# Mutations at the interface of a minibinder and a Mesorhizobium DUF1330 protein

The binder covers a largely polar surface on a DUF1330 domain-containing protein from Mesorhizobium, where a strand leads through a short loop into a helix, next to a second, acidic stretch of loop and strand. All structures and binding outcomes here are computational predictions rather than measurements.

Target sequence: MSKKGYWMVMLTVTDPEGYQRYRDAIGDAVSSFGGRYLVRGGQVTNPEGSEFDRQVVVEFDSYETALSCYRSPAYQTALQNRLAASTGHFAIVEGA

Starting binder, a 63-residue helical design: SEEARRALLRRLRDIASATGNERLKALTEEADPEEAYREWLSRYYRGNERAVERVMRKVRANR

This is the structural model for those sequences.
Amino acid sequence: MSKKGYWMVMLTVTDPEGYQRYRDAIGDAVSSFGGRYLVRGGQVTNPEGSEFDRQVVVEFDSYETALSCYRSPAYQTALQNRLAASTGHFAIVEGA
Amino acid sequence: SEEARRALLRRLRDIASATGNERLKALTEEADPEEAYREWLSRYYRGNERAVERVMRKVRANR
Repeated sequence: MSKKGYWMVMLTVTDPEGYQRYRDAIGDAVSSFGGRYLVRGGQVTNPEGSEFDRQVVVEFDSYETALSCYRSPAYQTALQNRLAASTGHFAIVEGA
Repeated sequence: SEEARRALLRRLRDIASATGNERLKALTEEADPEEAYREWLSRYYRGNERAVERVMRKVRANR
């Protein structure tokens, strides 16, 4: 049994329309790698002072699959929209 | 402050250029660009004023 893989993302969106273009562009890539959104900009409480207001968690069947999706040409092309429209942190993390 | 306002406008123009967002660019040319941006963010953040103010502060500070 292999451990899952995760995209763990914390963002501040500064251009909502630019960010939407990123979201529209990555849908097929995430889906084709079997990514499942567990958190997608839901209500957030930051009790210890985090200044990020949008969190995203995507689950993949493995760490390698999560990494491959990120490295895919389709995702890498769309990435520039996210980098221009937001700030934050993006990590690819192996699950328990 | 006037310095903070100028920093905000500078950053918004940079963001609009980087994203190619003509609506954001036009927003920077309105009579009160700071308020226009605040209202636009408020719709995105569903009226979460704390979140909107955090974004405003980060944009002014270029963070």

In the starting complex, binder T19, N21, R23 and L24 gather around target D15 and E17. Binder helix 3 lies along target V13 to E17, while helix 4 faces target T12, T14, E51 and D53. Each mutation is made in the binder and judged against the current lead, the best design up to that point.

## The binder's edges and the contact with target P16

The G20->W mutant shows far poorer predicted binding than the starting design. Binder G20, in the loop after helix 1, only grazes target R21, and with tryptophan there the complex cannot be modelled with confidence. The loop may need glycine's backbone freedom or lack room for a large ring.

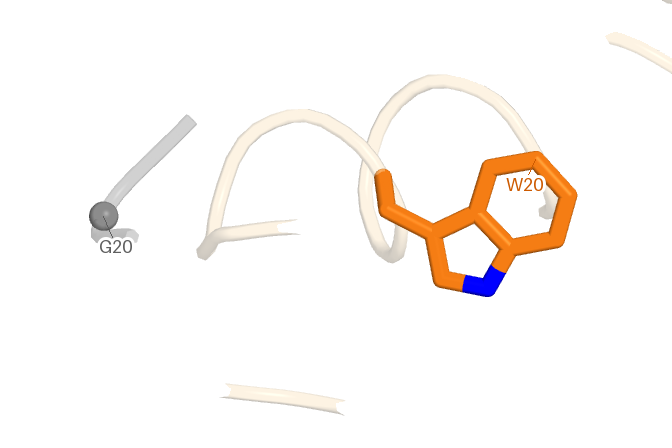
G20->W is laid onto the earlier design's pose, with the old residue gray and the new one orange; target residues, blue in close-ups, are too distant to be drawn here. Here and below, any dashes link polar atoms that lie close in one sampled model; the text counts only contacts that most of the models share.

Under R63->H, the interface is expected to become weaker. The binder's terminal arginine brushes target T87, whereas histidine keeps no lasting contact. So marginal an interaction does not readily explain the loss.

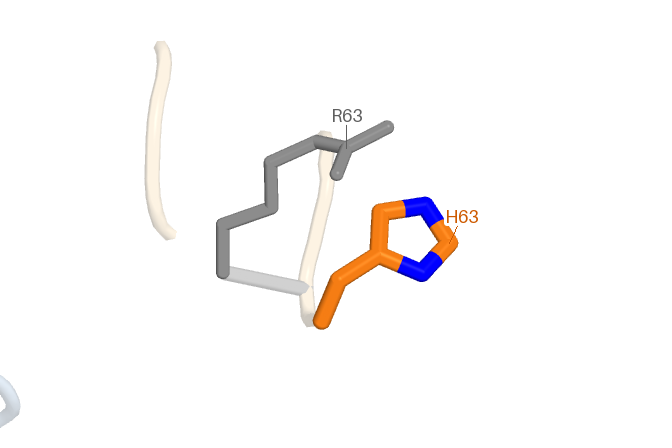
R63->H is shown with the old binder laid onto the new pose and no target residue near enough to draw.

Following L41->W, the binder is predicted to bind much more weakly. L41 on helix 3 rests against target P16, a nonpolar spot on this surface, and the mutant has no reliable bound arrangement. Tryptophan is probably too bulky for the space that leucine fills.

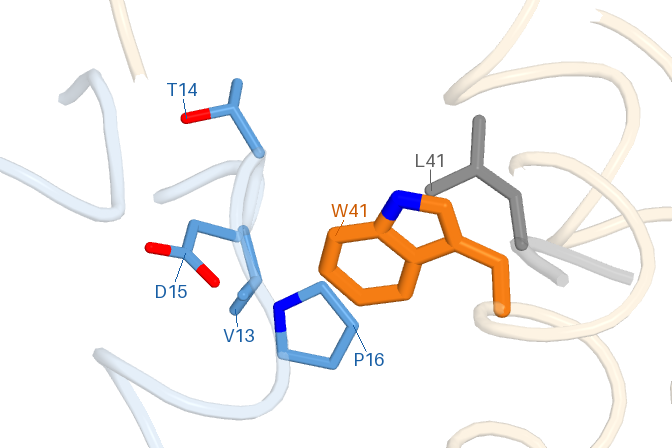
L41->W is shown beside target V13, T14, D15 and P16.

## Helix 4 and the acidic stretch

Next to the starting design, the E49->P mutant is computed to bind better, and it becomes the current lead. Neither residue at this position engages the target steadily, and binder Y45 loses its packing against target D53, so the contacts do not account for the gain. Proline may stabilize the start of helix 4, or removing a negative charge may ease the approach to an acidic surface.

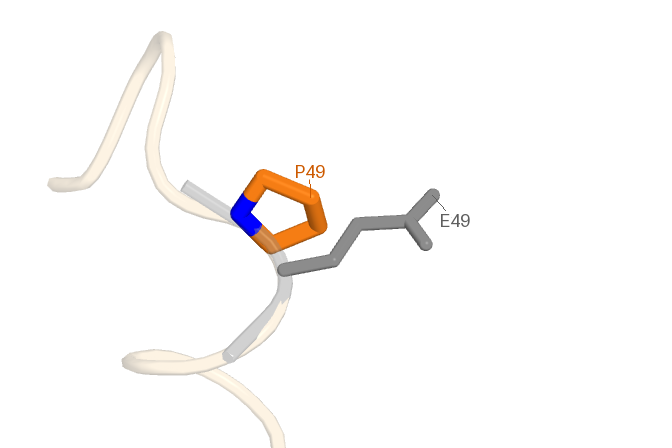
E49->P is shown with no target residue within drawing distance.

With R54->K in place, the modelled binder falls far short of the current lead. Binder R54 on helix 4 lies against target E51 and forms a salt bridge with target D53, while the lysine mutant cannot be placed confidently on the target. Positive charge alone seems insufficient, and arginine's reach and broad guanidinium group may be what suits this site.

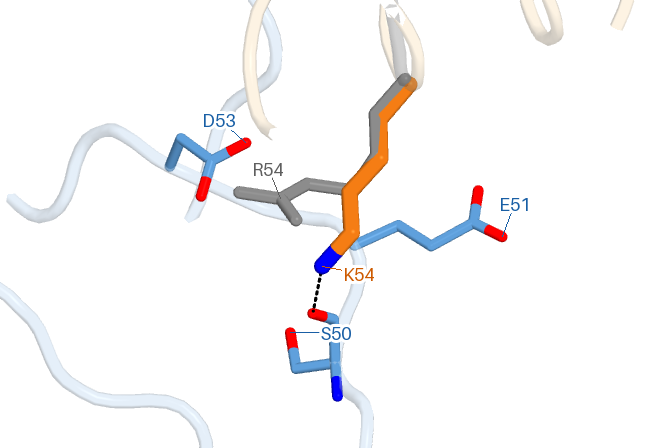
Binder R54->K is shown with target S50, E51 and D53.

## Helices 3 and 4 along target T12 to E17

W40->Y probably improves binding, according to the prediction, and it joins P49 in the current lead. Tryptophan on helix 3 lies against target D15, P16 and E17. Tyrosine keeps the packing with P16 and E17 and adds hydrogen bonds to D15 and the E17 backbone. Elsewhere, binder T19 gains contact with target G18, and binder Y44 gains a hydrogen bond to target R54. The smaller ring may let the binder settle more closely.

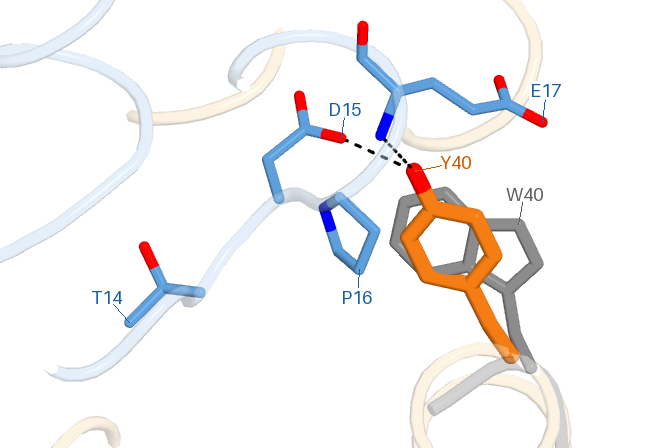
W40->Y is shown against target T14, D15, P16 and E17.

The K58->G mutant shows far poorer computed binding. K58 on helix 4 lies across target T12 and E51, hydrogen bonding to T12 and the E51 backbone, and glycine retains none of this. The bond from binder Y44 to target R54 and the salt bridge from binder R57 to target E51 also disappear. Glycine likely removes an anchor and may loosen the helix as well.

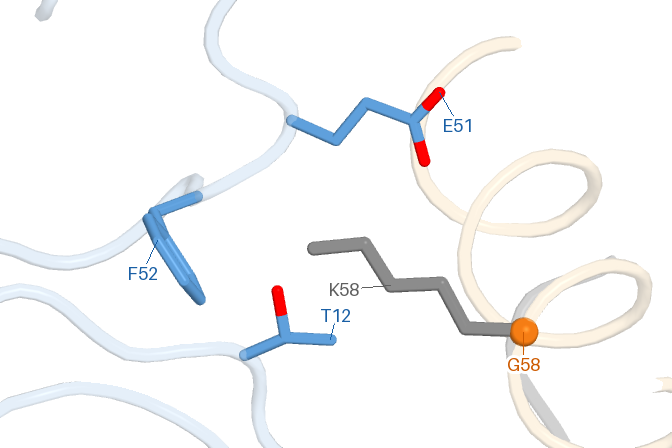
K58->G is shown with target T12, E51 and F52.

Under Y44->N, the interface is predicted to become much weaker. Y44 on helix 3 covers target V13 and P16 and hydrogen bonds to target R54, whereas asparagine reaches only P16. The short amide apparently replaces neither the ring's nonpolar surface nor its far-reaching hydroxyl.

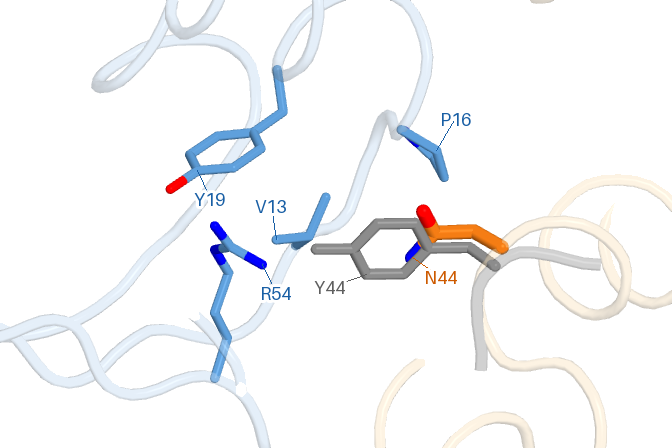
Y44->N is shown among target V13, P16, Y19 and R54.

Following Y40->L, the binder is expected to hold the target more weakly. Leucine merely skims target P16, giving up tyrosine's close packing and its hydrogen bonds to target D15 and E17. Hydrophobic character alone therefore seems inadequate here.

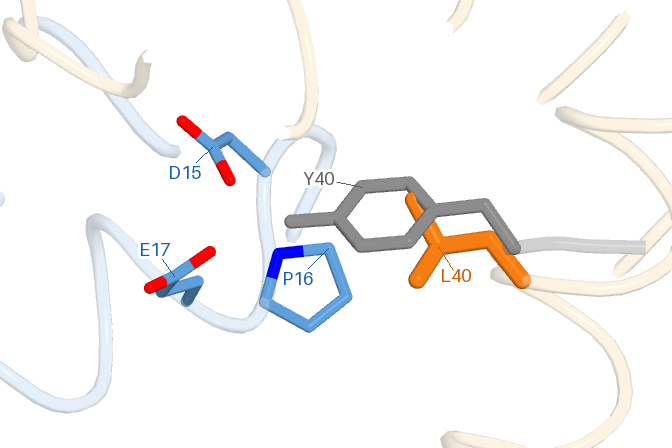
Y40->L is shown beside target D15, P16 and E17.

## The binder's loops and the ring at position 40

Next to the current lead, which now carries P49 and Y40, a new G20->W mutant is predicted to bind worse. Tryptophan makes only the glancing contact with target R21 that glycine already has. Its bulk adds no useful interaction, which again suggests that this loop prefers a small, flexible residue.

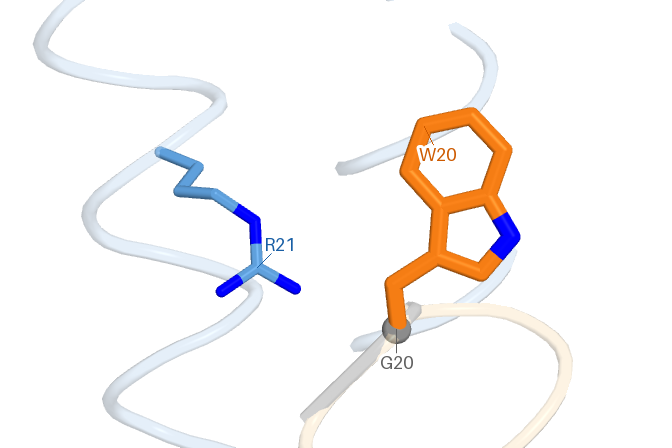
G20->W is shown near target R21.

With N48->D in place, the binder appears to roughly match the current lead in predicted binding, and the mutation is not kept. N48, in the loop before helix 4, lightly touches target D53. Aspartate has no persistent contact, and binder A51 also loses its packing against D53. These small shifts seem to cost little.

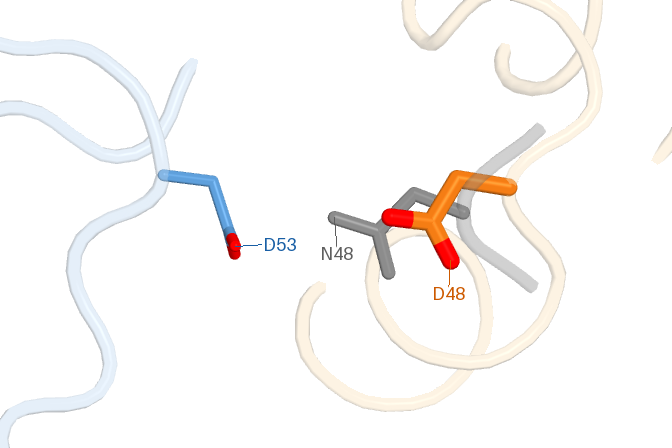
N48->D is shown near target D53.

Y40->F probably makes little difference to computed binding, and the lead keeps tyrosine. Phenylalanine still sits against target P16 and E17, but the hydrogen bonds to D15 and E17 are gone, as is the contact of binder T19 with target G18. Taken with the tryptophan and leucine results, this suggests that the fit of a six-membered aromatic ring matters more than those bonds.

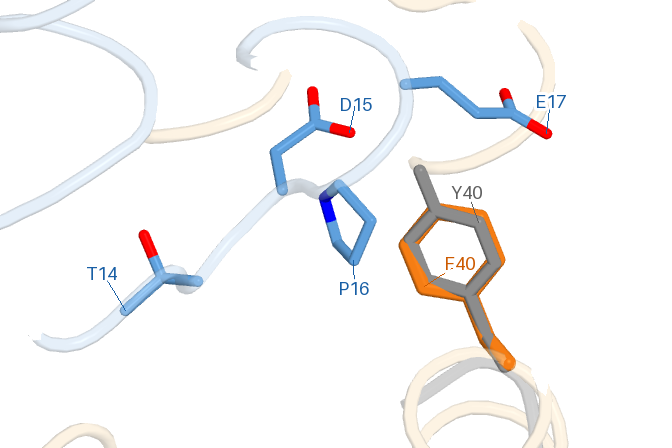
Y40->F is shown with target T14, D15, P16 and E17.

## Contacts with the target's backbone and acidic side chains

The R54->E mutant shows poorer predicted binding. Glutamate still lies against target E51, but it brings like charges together and forfeits the salt bridge to target D53. Binder Y44 also loses its bond to target R54. Repulsion plausibly contributes, although the earlier lysine result implies a need for arginine's shape as well as its charge.

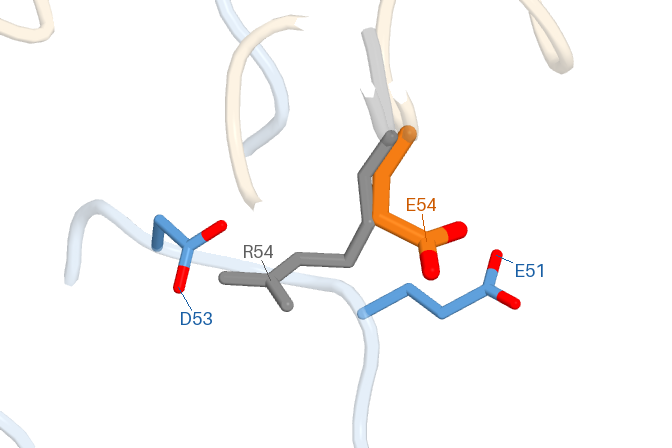
Binder R54->E is shown with target E51 and D53.

Under Y45->L, the modelled interface becomes weaker. In the current lead, Y45 in the loop after helix 3 hydrogen bonds to the backbone of target V13 and once again rests against target D53. Leucine maintains neither contact, and the bond from binder Y44 to target R54 is lost. Leucine lacks a hydroxyl and is probably too short to bridge the gap.

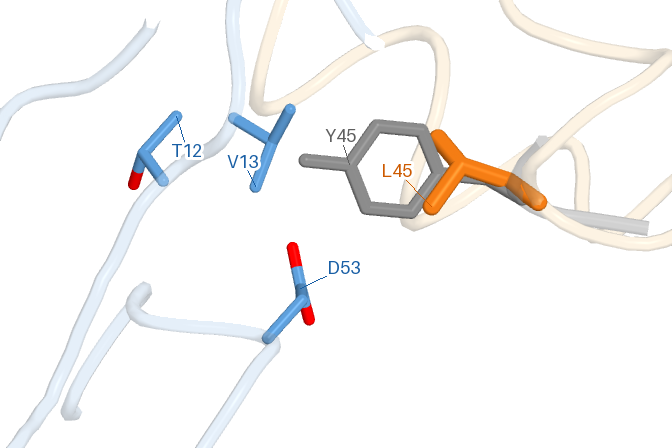
Y45->L is shown beside target T12, V13 and D53.

Following Y37->E, the binder is computed to bind far more weakly. Y37 on helix 3 hydrogen bonds to the backbone of target T14, and no dependable placement emerges for the mutant. Glutamate is shorter and cannot ordinarily donate a hydrogen bond, and its charge may be unwelcome near target D15.

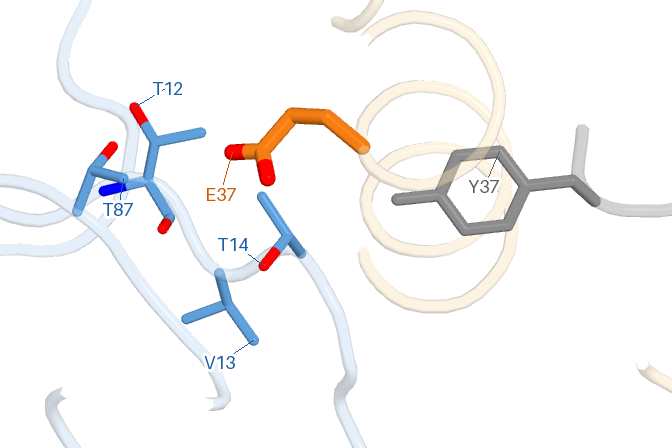
Y37->E is laid onto the earlier design's pose, with target T12, V13, T14 and T87.

Next to the current lead, the A51->H mutant is predicted to bind far worse. A51 on helix 4 sits against target D53. Histidine keeps that contact and adds a hydrogen bond to D53, but binder Y44 loses its bond to target R54. The larger side chain may wedge the surfaces apart, at a cost greater than the new bond repays.

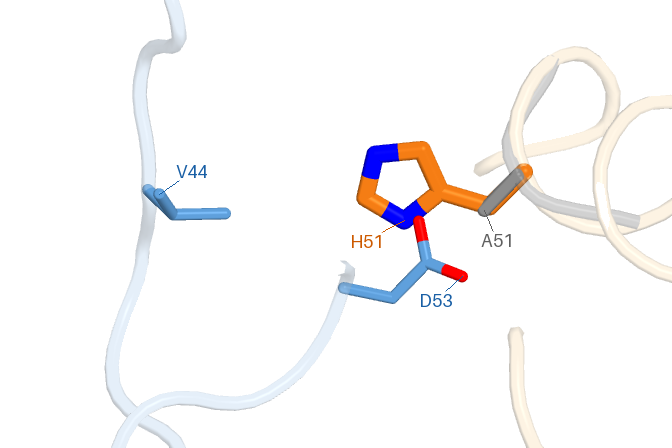
A51->H is shown with target V44 and D53.

With K58->E in place, the binder is expected to underperform the current lead by a wide margin. Glutamate stays against target T12 and finds a hydrogen bond to target T87, but loses lysine's bond to T12 and all contact with target E51. Binder Y44 and A51 also lose their links to target R54 and D53, respectively. As with glycine, the likely cause is the loss of a long, positive hydrogen-bond donor beside the acidic stretch.

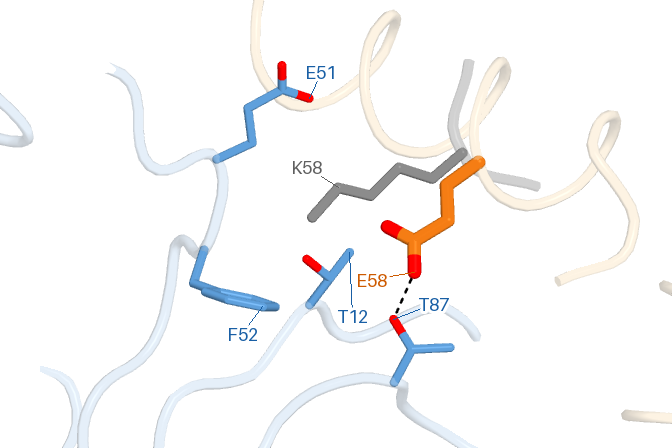
K58->E is shown among target T12, E51, F52 and T87.

R23->N probably leaves predicted binding about the same, and the lead retains arginine. On helix 2, a salt bridge to target E17 gives way to a hydrogen bond with the same residue. A neutral polar partner appears sufficient there.

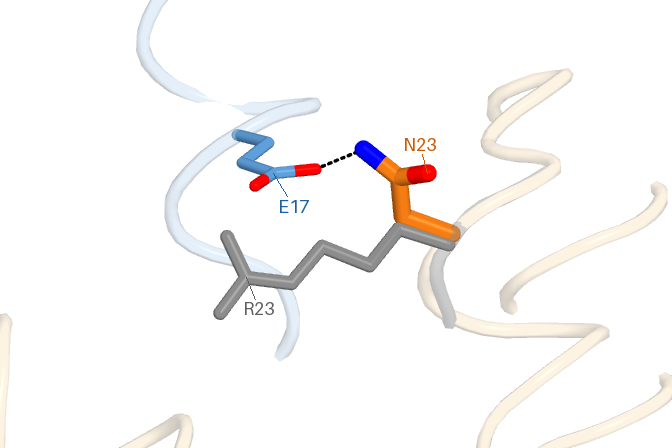
R23->N is shown with target E17.

The Y45->W mutant shows poorer modelled binding. Tryptophan preserves the packing against target D53 but not the hydrogen bond to the target V13 backbone. Since leucine also loses that bond, tyrosine's hydroxyl probably matters at this position.

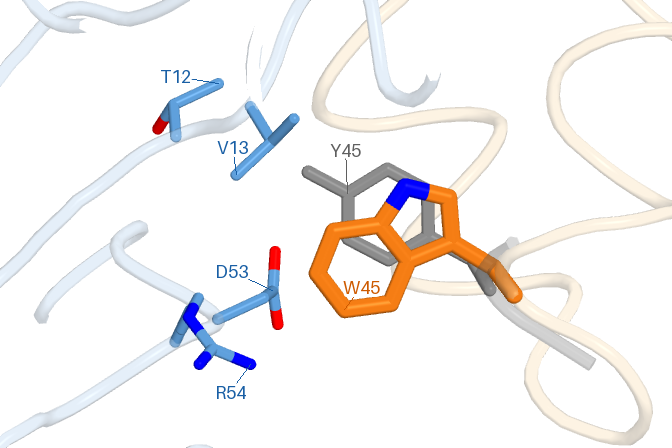
Y45->W is shown beside target T12, V13, D53 and R54.

## The interface as a whole

The best design is W40->Y/E49->P, which is predicted to bind far better than the starting design and has a confidently modelled interface.

Final sequence: SEEARRALLRRLRDIASATGNERLKALTEEADPEEAYREYLSRYYRGNPRAVERVMRKVRANR

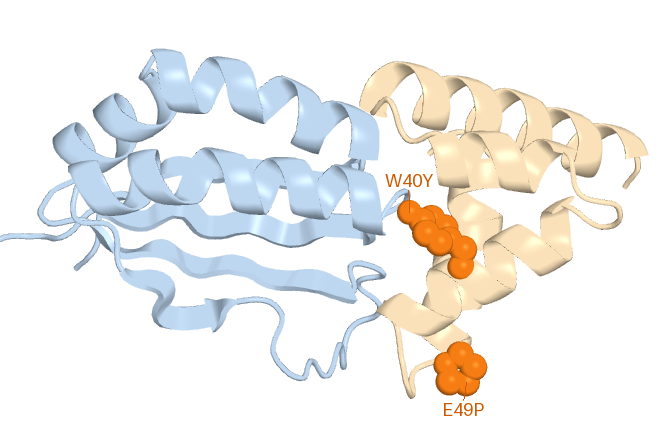
The whole final complex is shown with the target pale blue, the binder pale orange and the side chains changed by W40->Y/E49->P as orange spheres.

The predictions favor a binder that lays aromatic rings along target V13 to E17 and presents basic side chains to target E51 and D53. On and just after helix 3, they favor tyrosine at binder positions 37, 44 and 45, where it hydrogen bonds to the target's backbone or to target R54. Beside target P16, they favor leucine at binder position 41 and either tyrosine or phenylalanine at 40.

On helix 4, the preferred residues are arginine at 54, lysine at 58, a small side chain at 51 and proline at 49, although the proline makes no steady target contact. Binder position 23 accepts either arginine or asparagine as a partner for target E17. Binder T19, N21 and L24 surround target D15, but their preferences are untested.

The predictions disfavor added bulk at binder positions 20, 41 and 51, negative charge at 37, 54 and 58, loss of the aromatic ring at 40, 44 or 45, and histidine at 63. They also suggest that keeping a charge or adding a hydrogen bond is not enough when the side chain's size and shape do not suit the site.